The target was a pyridoxamine 5'-phosphate oxidase N-terminal domain-containing protein from Actinomycetota.

Target sequence: MTPALAASAFDSLRLDAVPDQEALRRAYELPSDAAVRKQMTELTEQTRRLIGCSSLVLVASVDAEGNCDVSPRGGPAGFVAVLDARTVAIPDATGNKRLDTLQNVIATGRAGLLFVIPGRTTTLRVNGRACVSTRPELLSQLTAVGKPPASALVLGIEEVYPHCPRRCCAAGPGSPSSGCPRTPSPPPPR

Starting minibinder sequence: GKTEEEYWDIFEEMQERVAKKLAEMLIAIMASEEGSPEYLANEEAMYQFDAAAQRLMAEMAEAIQNGDPEAFERAYAEAERLLQ

All structures and binding effects described here, however plausible, were computed rather than measured.

## Trial 1: positions 20 and 23

Predicted binding after p.Lys20Glu and p.Ala23Val, both in helix 1, was far better than that of the starting design. Ala23 had only grazed target Leu56, whereas the larger valine packed against target Leu56 and Pro72, a nonpolar patch suited to it. Residue 20 brushed target Pro72 as either lysine or glutamate. The trial did not separate the mutations, and both entered the parent sequence.

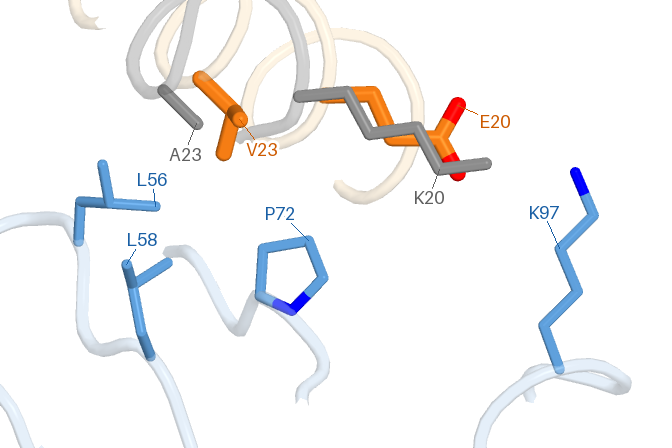
The p.Ala23Val and p.Lys20Glu sites, with old side chains in gray, new ones in orange, and target Leu56, Leu58, Pro72 and Lys97 in blue. The close-ups each come from a single predicted structure, whose polar contacts are dashed; some don't hold up in repeat predictions, and the text doesn't count them.

## Trial 2: positions 47 and 51

The helix 2 mutations p.Tyr47Val and p.Ala51Ile compromised predicted affinity. Tyr47 had lain against target Arg182, Thr183 and Pro184 and hydrogen-bonded to the Thr183 backbone; valine merely skimmed target Pro118 and Gly119. Ile51 reached target Pro184, which alanine had not, but apparently could not replace the ring's broad contact. Neither mutation was kept.

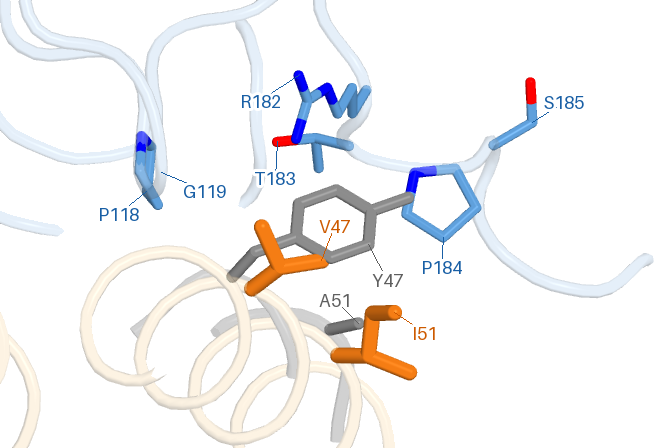
The p.Tyr47Val and p.Ala51Ile sites with target Pro118, Gly119 and Arg182 to Ser185.

## Trial 3: positions 16 and 43

The computed verdict on p.Glu16Leu and p.Glu43Tyr was reduced binding. In helix 1, Leu16 gave up glutamate's contact with target Arg98. In helix 2, Tyr43 exchanged a salt bridge to target Arg167 for packing against target Gly119, Arg120 and Thr121. Removing acids near arginines may have outweighed the added packing, and the parent sequence was retained.

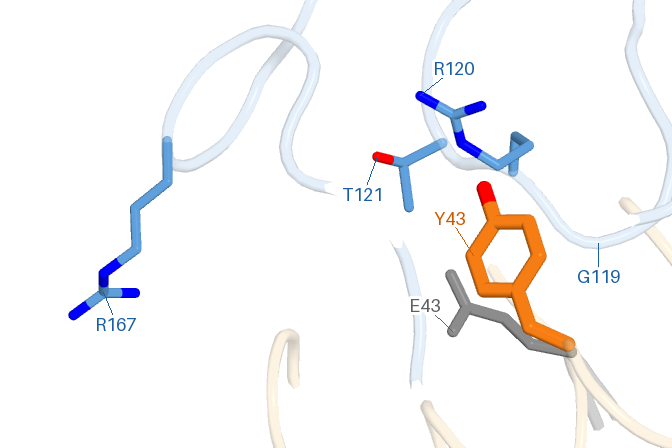
The p.Glu43Tyr site with target Gly119, Arg120, Thr121 and Arg167.

## Trial 4: position 54

With p.Gln54Asn in helix 2, the parent sequence remained the better predicted binder and was kept. Gln54 had rested against target Pro76, while asparagine made only glancing contact with target Ser55, Gly75 and Pro76. Being one methylene shorter, it probably lacked the reach to sit against this loop.

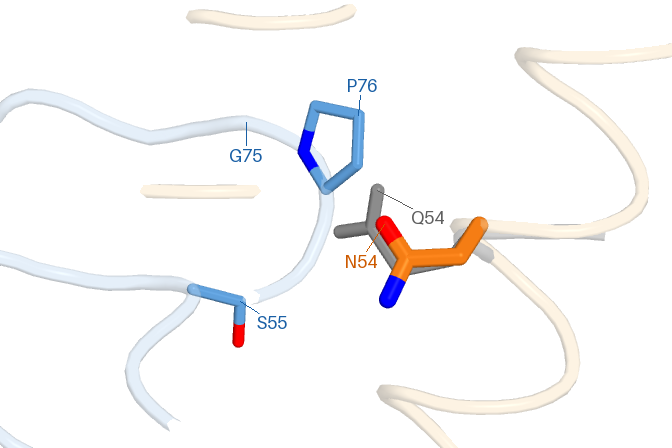
The p.Gln54Asn site with target Ser55, Gly75 and Pro76.

## Trial 5: position 20

Taken on its own, the reversion p.Glu20Lys appeared to disfavor modelled binding. Lysine lost the faint contact with target Pro72, and binder Glu43 lost its salt bridge to target Arg167. A positive charge may be poorly suited to the neighborhood of target Lys97 and Arg98. Glu20 was retained, and the result suggested that it had contributed in trial 1.

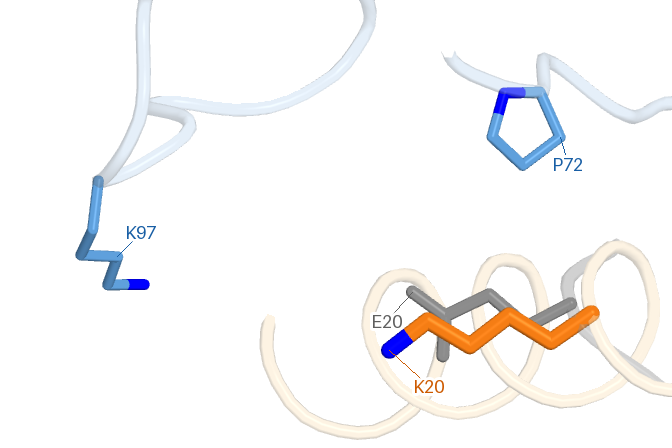
The p.Glu20Lys site with target Pro72 and Lys97.

## Trial 6: positions 12 and 57

After p.Glu12Tyr and p.Met57Tyr, predicted binding was better than that of the parent sequence. In helix 1, Tyr12 preserved contact with target Ala93, replaced a salt bridge to target Lys147 with packing, and hydrogen-bonded to the backbone of target Val145. In helix 2, Tyr57 covered target Gly75 and Pro76, where methionine had made no lasting contact. Binder Glu16 also gained contact with target Asn96, while binder Gln15 left target Gly74. Flat rings often fit well against glycine- and proline-rich loops, although neither tyrosine was tested alone. Both were carried forward.

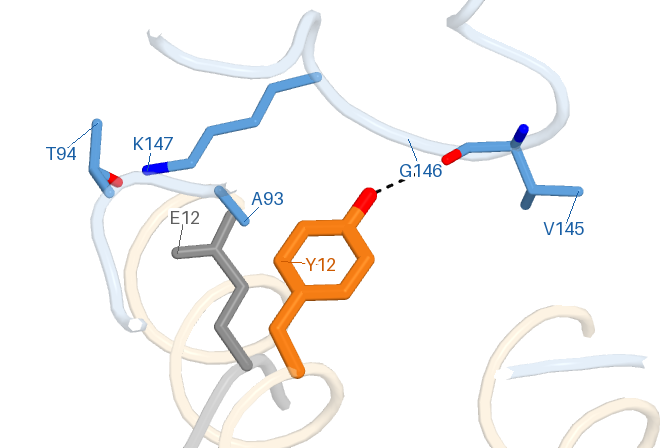
The p.Glu12Tyr site with target Ala93, Thr94, Val145, Gly146 and Lys147.

## Trial 7: positions 23 and 54

The p.Val23Ala and p.Gln54Asn mutations severely compromised predicted affinity and were discarded. Ala23 scarcely reached target Leu56 and Pro72. Asn54 kept a hydrogen bond to the backbone of target Ala77 but lost the packing against target Pro76. The penalty exceeded that of p.Gln54Asn alone, suggesting that the bulk of Val23 mattered, although the parent sequence had changed between the trials.

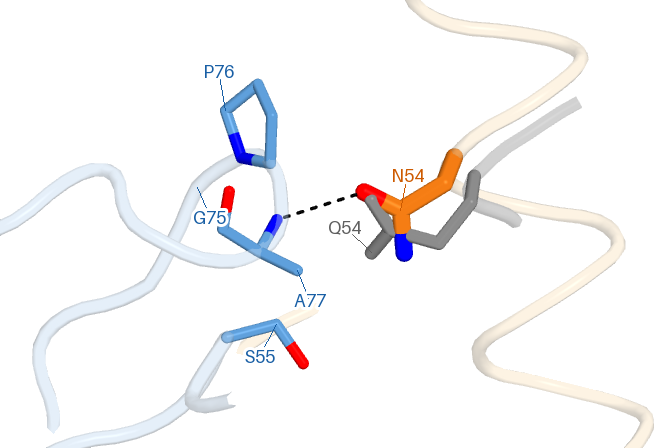
The p.Gln54Asn site with target Ser55, Gly75, Pro76 and Ala77.

## Trial 8: positions 20 and 34

The modelled verdict on p.Glu20Asp and p.Glu34Gln was essentially unchanged binding. Glu20 formed a salt bridge with target Arg98 in this parent sequence, and the shorter aspartate did not. Binder Glu16 took over that bridge and hydrogen-bonded to target Thr94, possibly compensating. Binder loop residue 34 had no stable target contact in either form. Neither mutation was adopted.

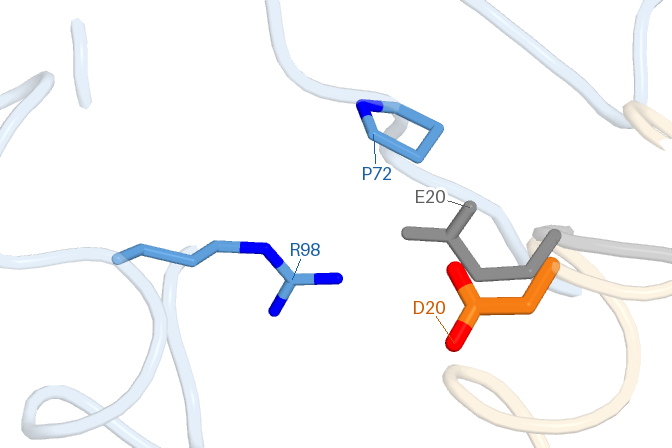
The p.Glu20Asp site with target Pro72 and Arg98.

## Trial 9: position 47

Introducing p.Tyr47Asp left the parent sequence the better predicted binder by a wide margin. Aspartate formed a salt bridge with target Arg182, against which tyrosine had packed. Together with trial 2, this suggested that the site favored a large ring, whose surface a solvent-seeking carboxylate could not replace. Tyr47 stayed.

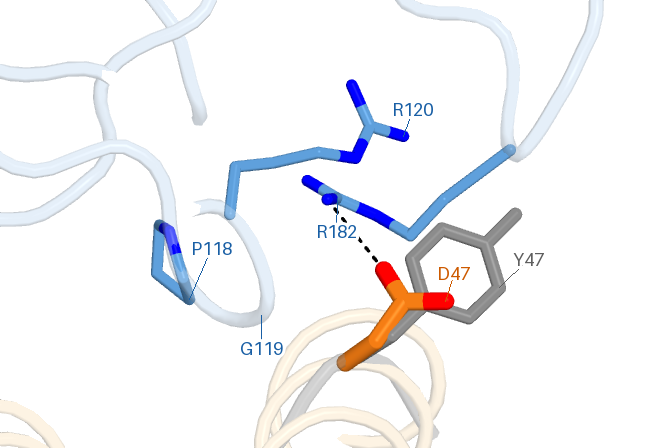
The p.Tyr47Asp site with target Pro118, Gly119, Arg120 and Arg182.

## Trial 10: position 9

By itself, p.Asp9Arg in helix 1 appeared to disfavor computed binding. Asp9 had made a hydrogen bond to target Thr94 and a salt bridge to target Lys147. Arginine held neither, and binder Tyr12 also lost its packing against that lysine. The charge reversal probably turned attraction into repulsion, and it was not kept.

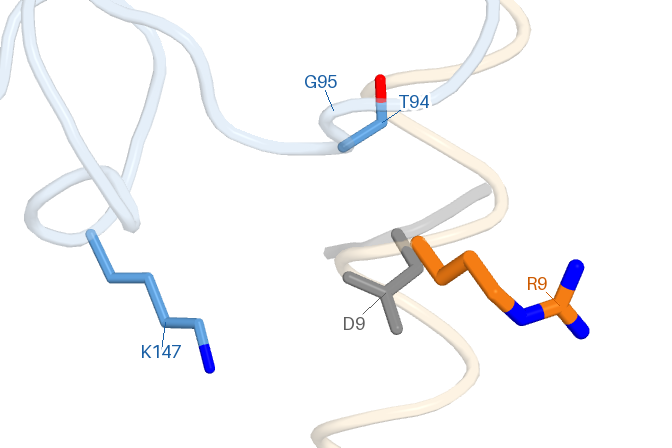
The p.Asp9Arg site with target Thr94, Gly95 and Lys147.

## Trial 11: position 50

Predicted binding after p.Asp50Gln in helix 2 was far worse than that of the parent sequence. Both residues hydrogen-bonded to target Ser55 and lay against target Pro118, so the contacts did not explain the loss. Asp50 was retained.

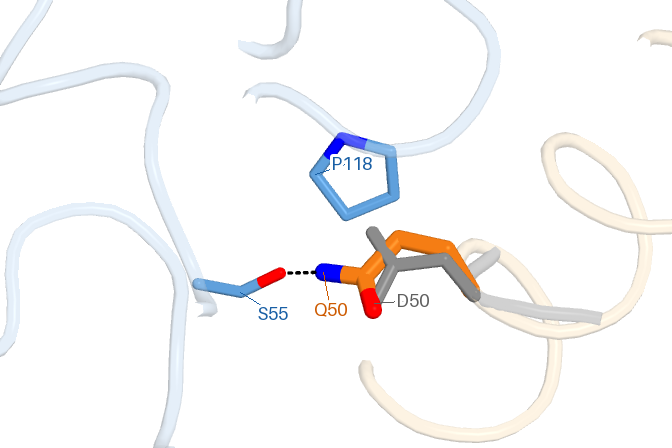
The p.Asp50Gln site with target Ser55 and Pro118.

## Trial 12: position 46

The p.Met46Val mutation in helix 2 lowered predicted affinity and was dropped. Valine maintained methionine's contact with target Pro118 and added target Gly119, so no lost contact accounted for the result. Flexible methionine may fit this loop better than β-branched valine, which is also less favorable in helices.

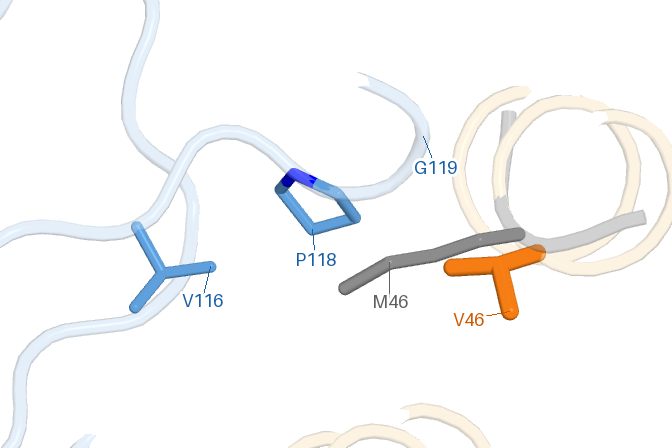
The p.Met46Val site with target Val116, Pro118 and Gly119.

## Trial 13: positions 9 and 46

The computed verdict on p.Asp9His and p.Met46Phe was greatly reduced binding. Like arginine, His9 lost the interactions with target Thr94 and Lys147. Phe46 contacted target Val116 as well as Pro118, but binder Leu22 lost its own contact with that proline, perhaps through crowding. Either mutation could have contributed, and neither was kept.

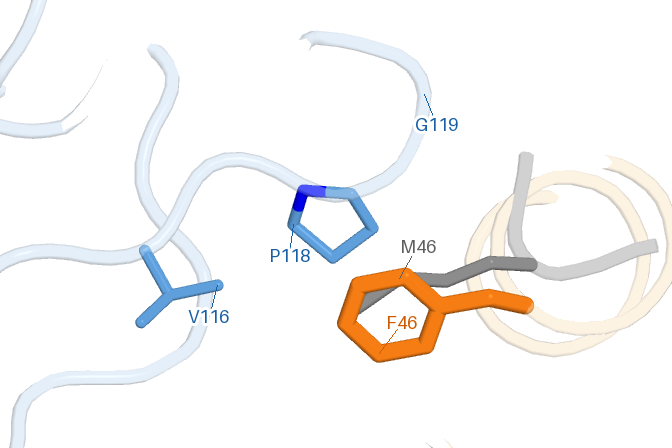
The p.Met46Phe site with target Val116, Pro118 and Gly119.

## Trial 14: position 5

With p.Glu5Asp, near the start of helix 1, the parent sequence was outperformed in predicted binding. A salt bridge to target Lys147 gave way to packing against the same residue. Elsewhere, binder Gln65 gained contact with target Val145, and binder Glu16 left target Asn96. These shifts did not clearly explain the gain. Asp5 was carried forward.

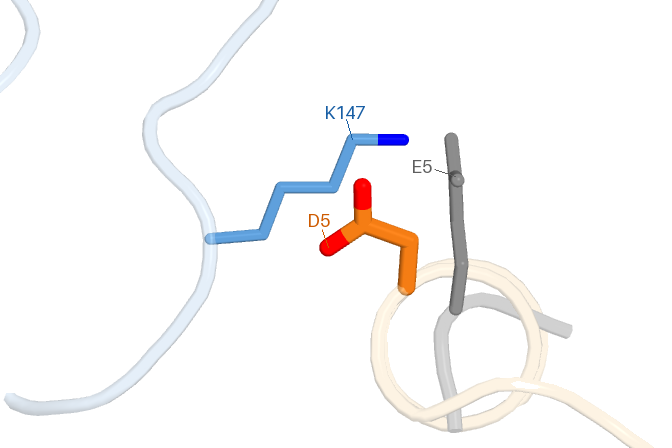
The p.Glu5Asp site with target Lys147.

## Trial 15: positions 54 and 74

Taken as a pair, p.Gln54Asn and p.Arg74Ala appeared to disfavor modelled binding and were not adopted. Gln54 had packed against target Pro76 and hydrogen-bonded to the backbones of target Gly75 and Ala77; asparagine preserved only the Ala77 bond. Binder residue 74, in helix 3, made no persistent target contact in either form. As in trial 4, the shortened amide was the likely cause.

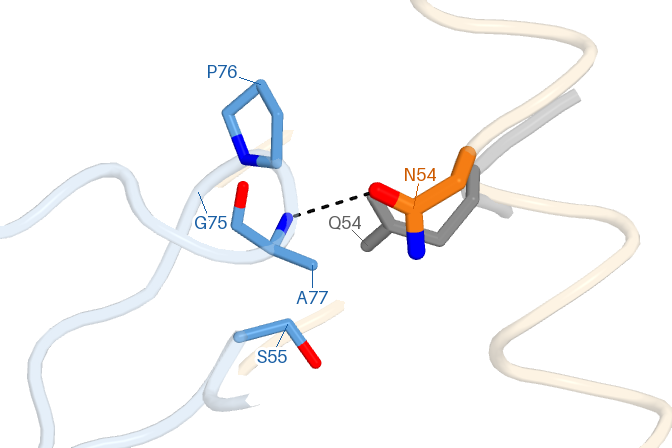
The p.Gln54Asn site with target Ser55 and Gly75 to Ala77.

## Overall best design

The best design came from trial 14 and carried p.Glu5Asp, p.Glu12Tyr, p.Lys20Glu, p.Ala23Val and p.Met57Tyr. Its predicted binding was far better than that of the starting design, and its interface was modelled with confidence.

Final sequence: GKTEDEYWDIFYEMQERVAEKLVEMLIAIMASEEGSPEYLANEEAMYQFDAAAQRLYAEMAEAIQNGDPEAFERAYAEAERLLQ

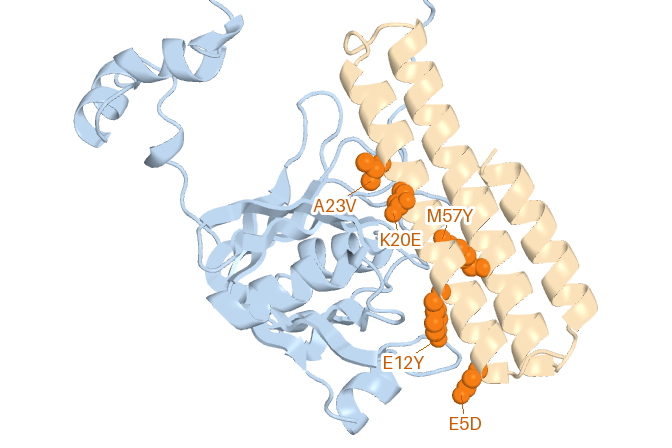
The whole final complex, with the target in pale blue, the binder in pale orange, and side chains that differ from the start as orange spheres.

## What the predictions favored

Binder helices 1 and 2 carried most of the interface. In helix 1, the predictions favored aspartates at positions 5 and 9, which joined Trp8 and Tyr12 around target Lys147. They also favored an acid at position 20, near target Arg98, and nonpolar bulk at position 23, where valine joined binder Leu22 against target Leu56.

In helix 2, they favored flexible Met46 and short, acidic Asp50 against target Pro118, aromatic Tyr47 against target Arg182, and the long amide of Gln54 along the target's Gly75 to Ala77 loop. Tyrosines at binder positions 12 and 57 were favored as a pair.

The binder changes to avoid, according to the predictions, were positive charge at 9 or 20, valine at 46, small replacements for the ring at 47, glutamine at 50 and asparagine at 54. Side-chain shape and reach seemed to matter as much as charge pairing, since a new salt bridge did not ensure better predicted binding.